Researcher: The target is a lipocalin family protein from an uncultured Rikenella species.

Target sequence: MTWEVYKTYYADEEGSEWDDEYGVAAGCQSFLIITANGTGAMEDIDEGNKHTTSFTYEIESGYVTITDSYGDTERWTVKSLTDKGLVLESICGNETLAIYYKRIK

Starting antibody Fv, numbered sequentially along each chain: VH: EVQLVESGGGLVQPGGSLRLSCAASEITISDYNMRWVRQAPGKGLEWVSDIRPSGSTNYADSVKGRFSISRDNSKNTMYLQMSDLRAEDTAVYYCARGLNLLGFTKEVWGQGTTVTVSS VL: DIQMTQSPASLSASVGDRVTISCQASQDVEFRLNWYQHKPGRAPKLLIFDASKRQTGVPSRFSGSGSGTHFTLTISSLQPEDIATYYCLQQFSYPPTFGGGTKVEIK

Here is the predicted structure of the unmutated complex.
Amino acid sequence: MTWEVYKTYYADEEGSEWDDEYGVAAGCQSFLIITANGTGAMEDIDEGNKHTTSFTYEIESGYVTITDSYGDTERWTVKSLTDKGLVLESICGNETLAIYYKRIK
Amino acid sequence: EVQLVESGGGLVQPGGSLRLSCAASEITISDYNMRWVRQAPGKGLEWVSDIRPSGSTNYADSVKGRFSISRDNSKNTMYLQMSDLRAEDTAVYYCARGLNLLGFTKEVWGQGTTVTVSS
Amino acid sequence: DIQMTQSPASLSASVGDRVTISCQASQDVEFRLNWYQHKPGRAPKLLIFDASKRQTGVPSRFSGSGSGTHFTLTISSLQPEDIATYYCLQQFSYPPTFGGGTKVEIK
Repeated sequence: MTWEVYKTYYADEEGSEWDDEYGVAAGCQSFLIITANGTGAMEDIDEGNKHTTSFTYEIESGYVTITDSYGDTERWTVKSLTDKGLVLESICGNETLAIYYKRIK
Repeated sequence: EVQLVESGGGLVQPGGSLRLSCAASEITISDYNMRWVRQAPGKGLEWVSDIRPSGSTNYADSVKGRFSISRDNSKNTMYLQMSDLRAEDTAVYYCARGLNLLGFTKEVWGQGTTVTVSS
Repeated sequence: DIQMTQSPASLSASVGDRVTISCQASQDVEFRLNWYQHKPGRAPKLLIFDASKRQTGVPSRFSGSGSGTHFTLTISSLQPEDIATYYCLQQFSYPPTFGGGTKVEIK
């Protein structure tokens, strides 16, 4: 499965902001690629420059944990999952981050 | 509203020791790459040390064996234990929280604490 | 260690000017290149990571490009608040290393 970022949300005690400057027209694309064997990749295309970062993942009820090649982990709440959309959220202290994906494949 | 605050700087003689602290309020540090970066007077920025989410630690060659980075997740605080201090360690020391793995958070820096090593 | 060479060391430009700062790595760092803004008496601020990605909240007048060994930071329309020293940083391999900095002033 392949997901593309179309907006992000960040909030702290000072305020909040949305960023919707993603997609081909914006020159900034970020993809989350999930394969069935517990591996995945993040693929970024910025101004025509492509970068791919590999990771492994585990899914637990309501959460996904991503592990990079250094063994560092990052845990995300699956706030929403539909046939067409995925929302990952992280709430740590007074910080909230959400990544909004649309399904590509 | 201040999210990372360094403390513990001061004046110290060569060969002395200090412990720097980086206290996080309002933000979490446990799942992030945390680092120390310093700037000597009239010089540019220099990476000093980091501690990864896994707990792995890394050091610049200039401080290896003399400095020790650690963190206490229950206190949401990172430390830099400095030993055998030298004149060239004189600098403003910043702590920083790096981006998350997906890269959509903000990198956060403290305002710095000054270490002066002088006889 | 990977050496990072910035040019120019300093520059002076007018409000509204396009400003370009370059950073040269002594070996291939792929896309692992960040740009920082540092004002005296303030914390450094991340502007661009992974060569071309803006951090959340960074004005769109800042852009980065390049890969491998040659990178640029561009300010499309210089503003008074952009007076600062700008640093590149490679994070491809330990130790991460900064460039020497580029001081930007307004005429």

Modeller: All structures and binding effects here are computed, not measured.

Researcher: VH Phe104 in CDR-H3 rests against the target's Thr8, Tyr22, Leu97 and Ile99. Does Phe104Met raise predicted binding?

Modeller: It doesn't; it lowers it. Methionine loses Leu97 while keeping the others, so this patch probably suits a broad ring better than a flexible chain.

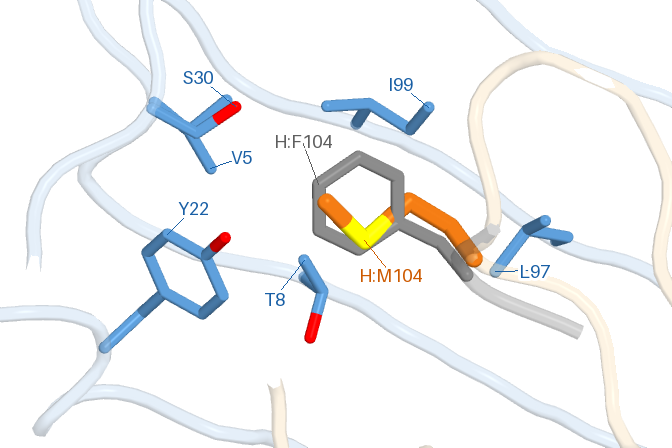
VH Phe104Met, old side chain gray and new orange, with target Thr8, Tyr22, Leu97 and Ile99 in blue. The close-ups each come from a single predicted structure, whose polar contacts are dashed; the text counts only contacts that most of the models share.

Researcher: Is VH Pro53Lys with VL Arg54Leu/Pro96Phe a predicted upgrade or downgrade? Pro53 touches target Asp72, Arg54 pairs with target Glu21, and Pro96 has no stable contact.

Modeller: An upgrade, and this becomes the working design. Lys53 keeps Asp72, hydrogen-bonds to the target's Thr73 backbone and forms a salt bridge with Glu74. Neither new VL residue engages the target. A positive charge plausibly suits this acidic stretch, but the three mutations share the credit.

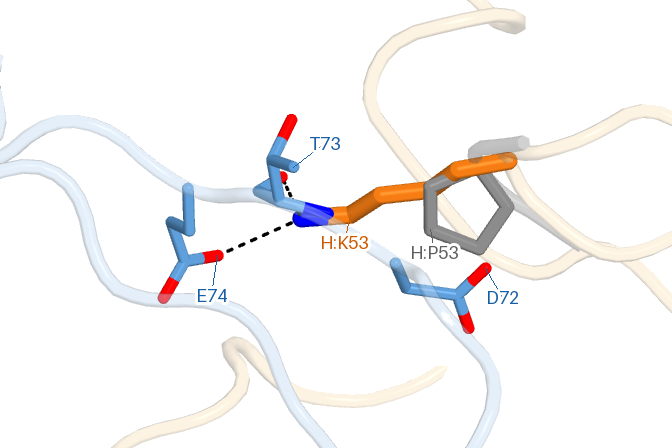
VH Pro53Lys with target Asp72, Thr73 and Glu74.

Researcher: VL Gln55 in CDR-L2 makes no lasting target contact. After Gln55Leu, does the modelled binder attach better?

Modeller: No, less well. Leucine makes none either, and the contacts don't explain the loss.

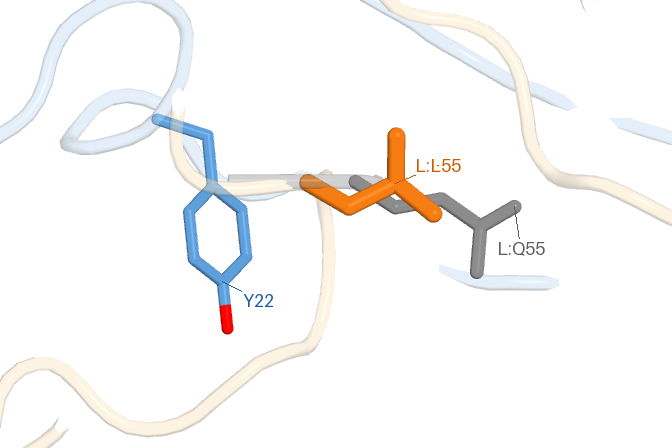
VL Gln55Leu near target Tyr22.

Researcher: Would VH Glu26His/Asn100Arg/Leu101Arg be predicted to mature affinity? On the target, Glu26 hydrogen-bonds to Asn94, Asn100 touches Glu74 and Trp76, and Leu101 meets Asp68, Thr73 and Glu74.

Modeller: No, it erodes predicted affinity sharply. His26 switches to target Glu13, Arg100 gains a salt bridge with Glu74 but leaves Trp76, and Arg101 loses Thr73. Adjacent arginines may crowd the loop, even against an acidic surface.

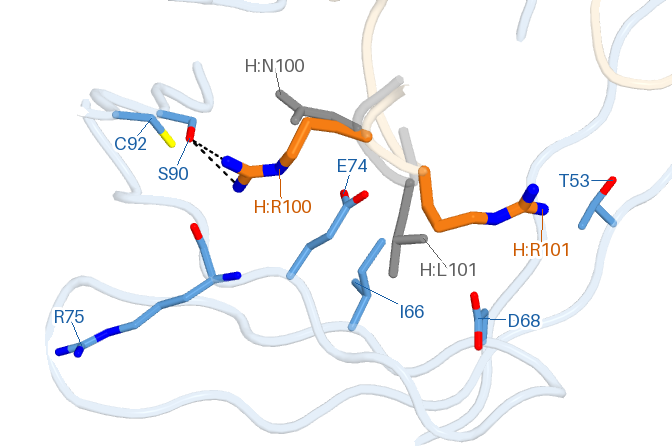
VH Asn100Arg/Leu101Arg with target Asp68, Glu74 and Ser90.

Researcher: VH Asn33 grazes target Asp72, VH Asn58 has no regular partner, and VL Phe31 lies against target His51. Does VH Asn33Ile/Asn58Phe with VL Phe31Asn raise computed binding?

Modeller: It does, and all three carry forward. Ile33 still only grazes Asp72, Phe58 meets target Tyr70, and Asn31 hydrogen-bonds to target Asp44 and His51. Both the aromatic pairing and the polar bonds could contribute.

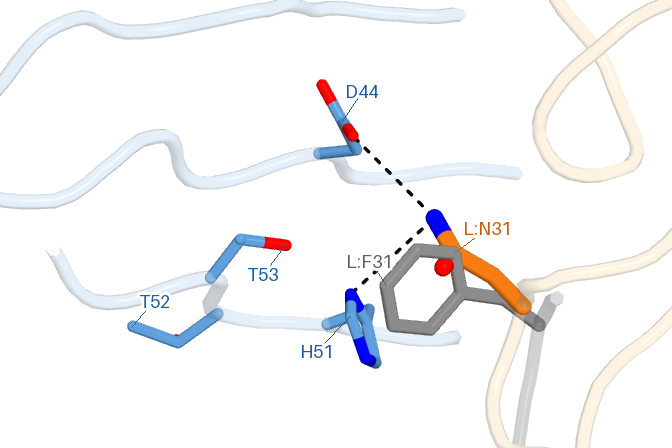
VL Phe31Asn with target Asp44 and His51.

Researcher: VH Glu26 in CDR-H1 hydrogen-bonds to target Asn94. Is Glu26Gln an upgrade or a downgrade in the predictions?

Modeller: Neither, so glutamate stays. Glutamine keeps that bond and adds one between the backbones, suggesting the charge matters little.

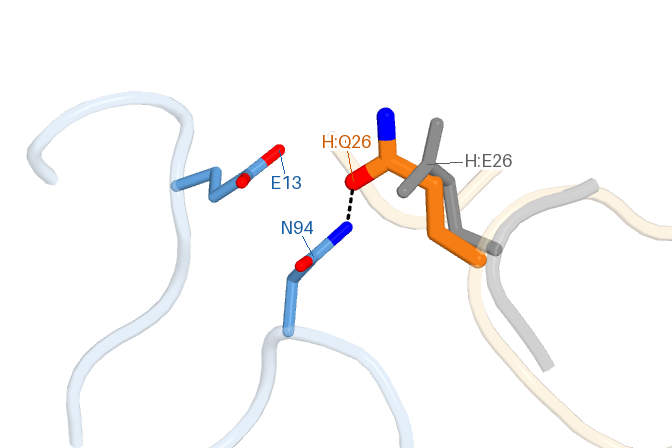
VH Glu26Gln with target Glu13 and Asn94.

Researcher: Is attachment expected to improve after VH Arg52Lys/Thr57Ile/Asn100Ser? Arg52 bridges target Asp68 and Asp72 and leans on Tyr70. Thr57 has no partner, and Asn100 touches target Glu74 and Trp76.

Modeller: No, it is expected to be far weaker. Lys52 loses Asp68, Ser100 only brushes the target, Ile57 adds no contact, and VH Phe58 leaves Tyr70. Arginine's forked tip may span two carboxylates better than lysine can, though that mutation isn't isolated.

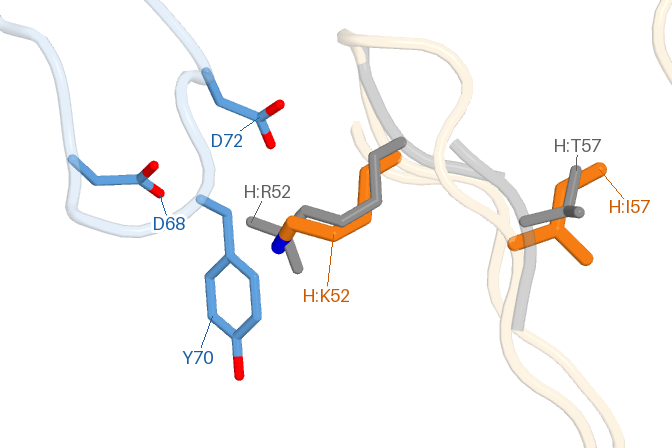
VH Arg52Lys/Thr57Ile with target Asp68, Tyr70 and Asp72.

Researcher: VH Gly98 in CDR-H3 has no settled target contact. Would Gly98Ile count as affinity-maturing?

Modeller: Yes, it matures predicted affinity and joins the working design. Isoleucine has no such contact either, but the binder shifts: VH Leu101 reaches target Trp76 and VH Ser54 bonds to Asp72, while VH Asn100 releases Glu74 and Trp76. Replacing flexible glycine may reshape or steady the loop.

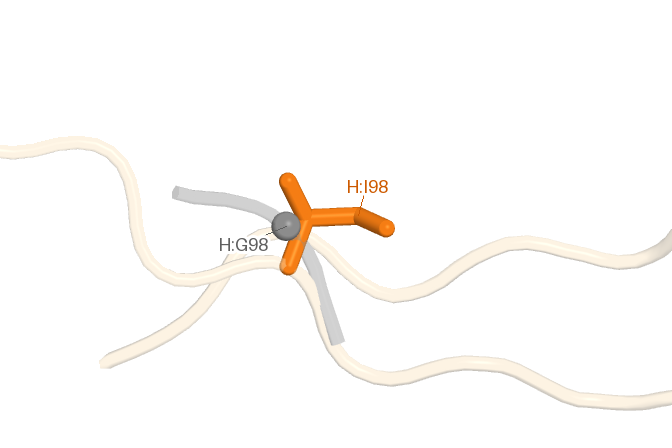
VH Gly98Ile, with no target residue close enough to draw.

Researcher: VH Phe104 now contacts the target's Thr8, Tyr10, Trp18, Tyr22 and Leu97. Does Phe104Tyr raise modelled binding?

Modeller: It doesn't; binding is flat, and phenylalanine stays. Tyrosine loses Trp18 and Tyr22 but holds the rest. Keeping a ring and the Leu97 contact may be what separates it from methionine.

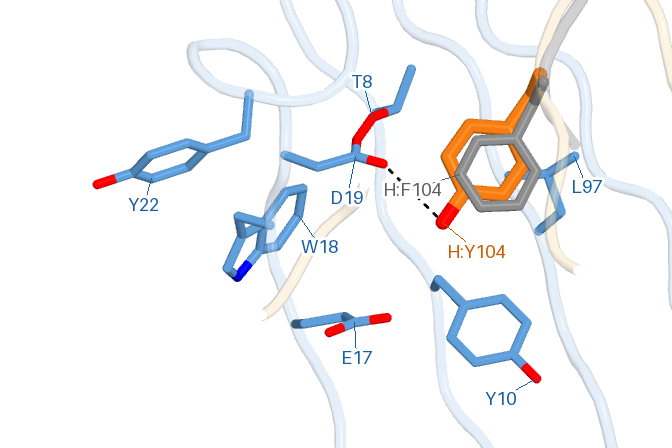
VH Phe104Tyr with target Thr8, Tyr10, Trp18, Tyr22 and Leu97.

Researcher: Is VH Ile33Ala/Leu101Thr/Leu102His a computed upgrade or downgrade? On the target, Ile33 skims Asp72 and Leu101 touches Glu74, Trp76 and Leu97. Leu102 nestles among Met42, Ile66, Trp76 and Ile99, its backbone bonded to Glu74.

Modeller: A downgrade. Ala33 loses contact, and Thr101 bonds to Glu74 but leaves Leu97. His102 moves toward target Phe31 and Tyr101, hydrogen-bonding to both but abandoning Ile66, Trp76 and Ile99. Those bonds probably don't repay the lost hydrophobic packing.

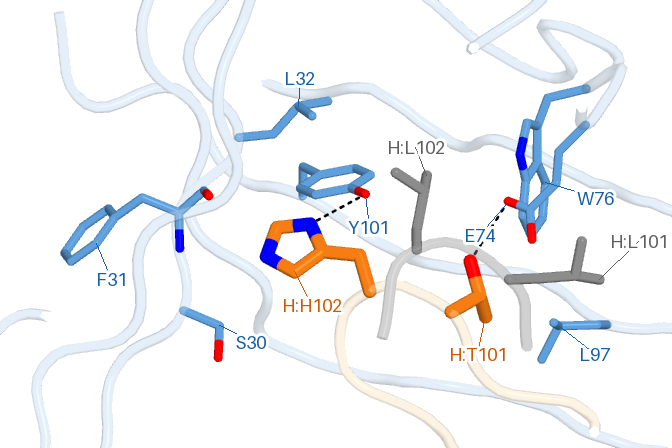
VH Leu101Thr/Leu102His with target Phe31, Glu74, Trp76 and Tyr101.

Researcher: After VH Ile33Asn/Leu101Glu/Gly103Val, is the binder predicted to attach better? Ile33 and Leu101 sit as before, and Gly103 just brushes target Met42.

Modeller: No, much less well. Asn33 bonds to target Asp72 and Val103 touches Glu74, but Glu101 lands beside the like-charged Asp68, and VH Leu102 loses Trp76 and Ile99. Repulsion and added bulk may both disturb the loop.

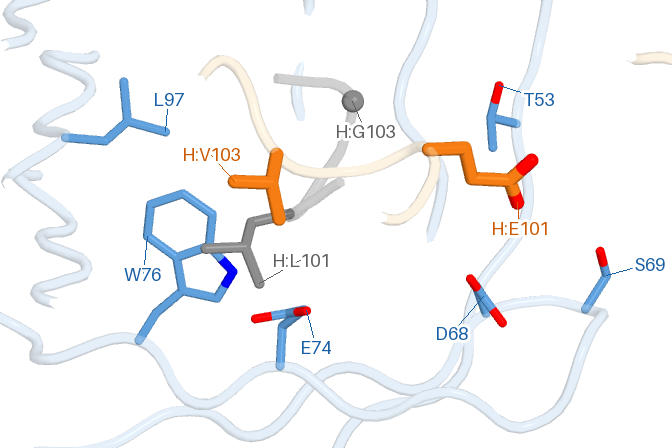
VH Leu101Glu/Gly103Val, the old binder overlaid on the new pose, with target Thr53, Asp68 and Glu74.

Researcher: Would VH Leu101Lys alone mature computed affinity? The leucine still lies against target Glu74, Trp76 and Leu97.

Modeller: Yes, and it is kept. Lysine gives up Leu97, retains Glu74 and Trp76, and hydrogen-bonds to target Ser90. Its hydrocarbon stem probably stands in for leucine while its tip finds a polar partner. Positive charge may not be the whole reason, since arginine here belonged to a much weaker combination.

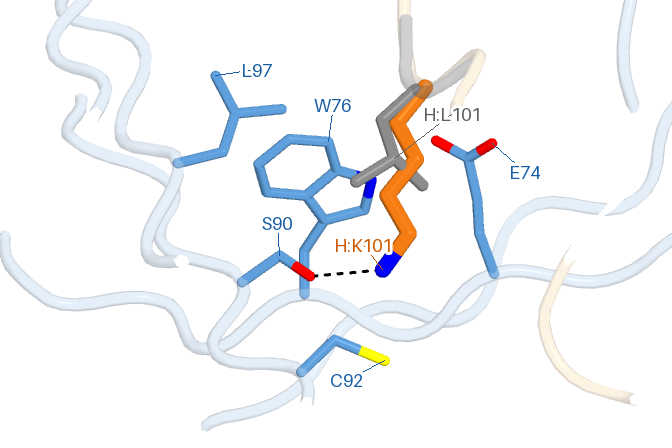
VH Leu101Lys with target Glu74, Trp76, Ser90 and Leu97.

Researcher: Does VH Phe58Ile/Leu102Phe with VL Phe49Val raise predicted binding? Phe58 touches target Tyr70, Leu102 occupies its hydrophobic pocket, and framework Phe49 touches target Tyr22.

Modeller: It doesn't; it lowers it greatly. Both tyrosine contacts vanish. Phe102 keeps the pocket and adds target Leu32, but loses the backbone bond to Glu74. The missing rings, the bulkier pocket residue or both could be responsible.

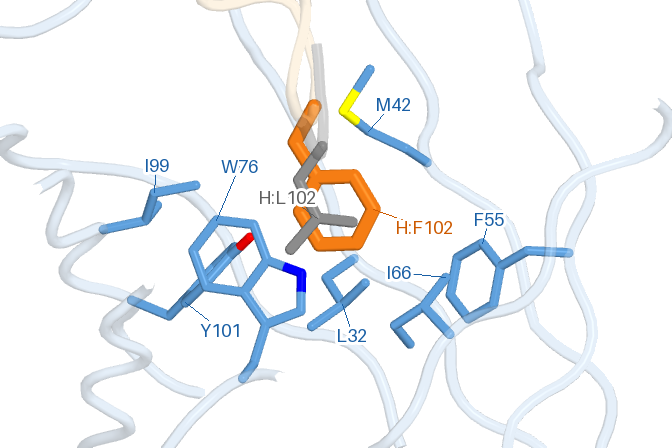
VH Leu102Phe with target Leu32, Met42, Ile66, Trp76 and Ile99.

Researcher: Is VH Tyr32Asp/Leu102Ile with VL Tyr94Lys a modelled upgrade or downgrade? Tyr32 lightly touches target Cys92 and Glu95, Leu102 is in its pocket, and Tyr94 rests on target Tyr70.

Modeller: A large downgrade, and the binder shifts. Asp32 and Lys94 find no partners, Ile102 loses target Ile66, Trp76 and Ile99, and VH Arg52 stops packing against Tyr70 and Asp72. Isoleucine's earlier branching may fit poorly, though the other mutations could also matter.

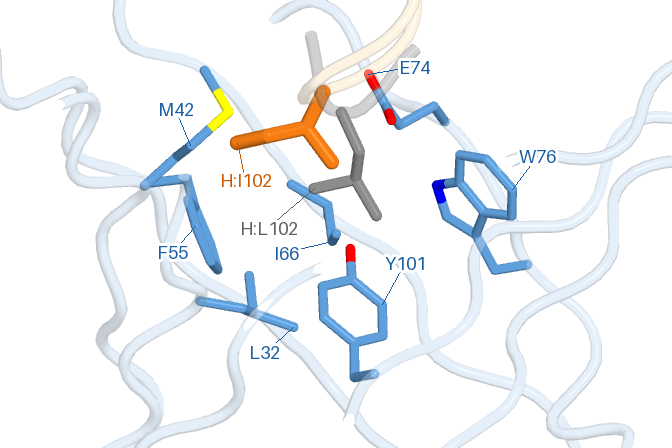
VH Leu102Ile with target Met42, Phe55, Ile66, Glu74 and Trp76.

Researcher: VH Glu26 bonds to target Asn94 and sits near the like-charged Glu13. Does predicted attachment improve after Glu26Leu?

Modeller: No, it is about as before, and the mutation is dropped. Leucine trades the bond and the repulsion for packing against Glu13. As with glutamine, the position seems tolerant.

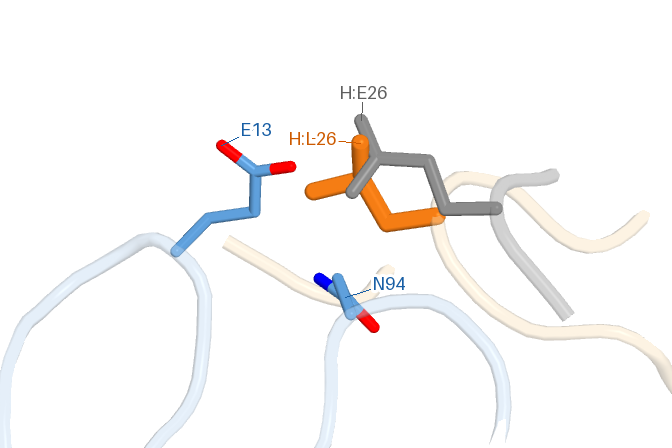
VH Glu26Leu with target Glu13 and Asn94.

Researcher: VH Tyr32 only skims target Cys92 and Glu95. Would Tyr32Arg be expected to mature affinity?

Modeller: No, expected affinity stays flat, so tyrosine remains. Arginine packs against Cys92 and forms a salt bridge with Glu95, but VH Glu26, Lys53 and Leu102 each lose a hydrogen bond, perhaps cancelling the gain.

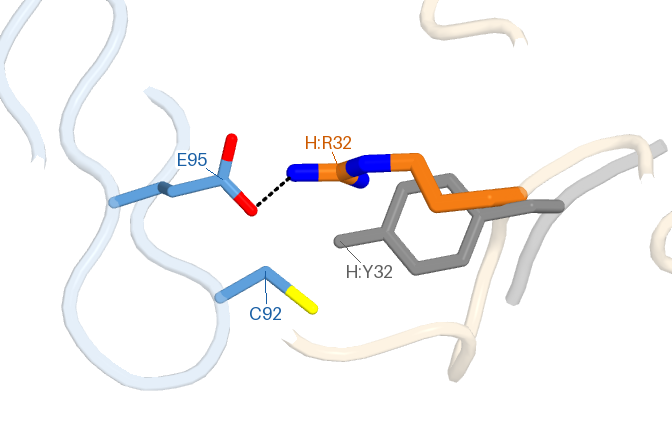
VH Tyr32Arg with target Cys92 and Glu95.

Researcher: VL Glu30 in CDR-L1 grazes target His51. Does Glu30Thr raise computed binding?

Modeller: It doesn't; binding is level, and glutamate stays. Threonine is equally peripheral, so probably neither contributes much.

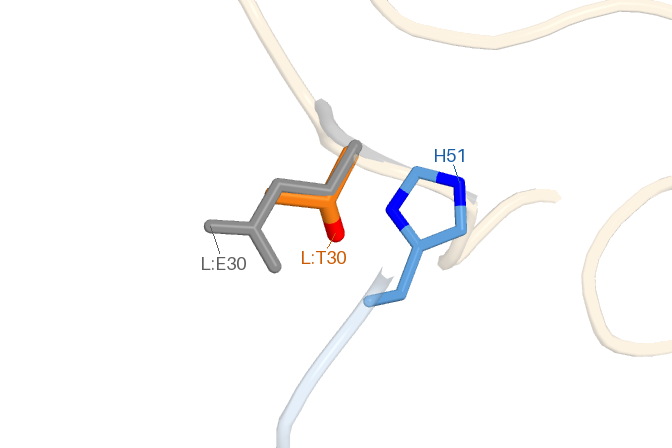
VL Glu30Thr near target His51.

Researcher: VL Ser52 in CDR-L2 hydrogen-bonds to target Asp46. Is Ser52Ile a predicted upgrade or downgrade?

Modeller: Neither; a sideways move that isn't kept. Isoleucine swaps the bond for packing against target Cys28 and Asp46, while VL Ser65 loses its bond to Glu47. The trade appears even.

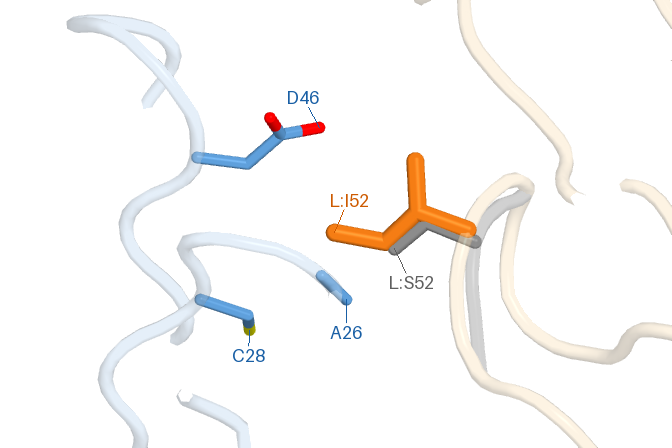
VL Ser52Ile with target Ala26, Cys28 and Asp46.

Researcher: Which design is best overall?

Modeller: The one from the VH Leu101Lys step, carrying VH Asn33Ile/Pro53Lys/Asn58Phe/Gly98Ile/Leu101Lys and VL Phe31Asn/Arg54Leu/Pro96Phe. It is predicted to bind far better than the start, with a confidently modelled interface.

Its sequence: VH: EVQLVESGGGLVQPGGSLRLSCAASEITISDYIMRWVRQAPGKGLEWVSDIRKSGSTFYADSVKGRFSISRDNSKNTMYLQMSDLRAEDTAVYYCARILNKLGFTKEVWGQGTTVTVSS VL: DIQMTQSPASLSASVGDRVTISCQASQDVENRLNWYQHKPGRAPKLLIFDASKLQTGVPSRFSGSGSGTHFTLTISSLQPEDIATYYCLQQFSYPFTFGGGTKVEIK

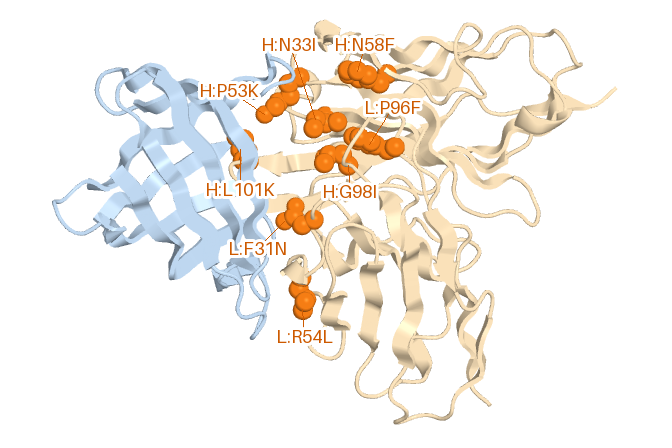
The final complex, target pale blue and binder pale orange, with side chains that differ from the start as orange spheres.

Researcher: What does this target want from a binder?

Modeller: The predictions favor a hydrophobic CDR-H3 anchor flanked by positive charges. VH 102 suits leucine, nestled among target Met42, Ile66, Trp76 and Ile99, and VH 104 suits an aromatic ring over Thr8, Tyr10 and Leu97. Lysine at VH 101 reaches target Ser90, and isoleucine at VH 98 appears to support the loop indirectly.

On evidence from combined mutations, they also favor VH Arg52 and Lys53 along the target's acidic Asp68 to Glu74 stretch, rings at VH 58 and VL 94 against Tyr70, and a ring at VL 49 against Tyr22. VH 26 and VL 30 and 52 look tolerant.

They disfavor VH Phe104Met and VL Gln55Leu and, less certainly, replacing VH Leu102, an acid at VH 101, bulk at VH 103 and paired arginines at VH 100 and 101. A new salt bridge is no guarantee of a predicted gain when existing contacts are lost along with it.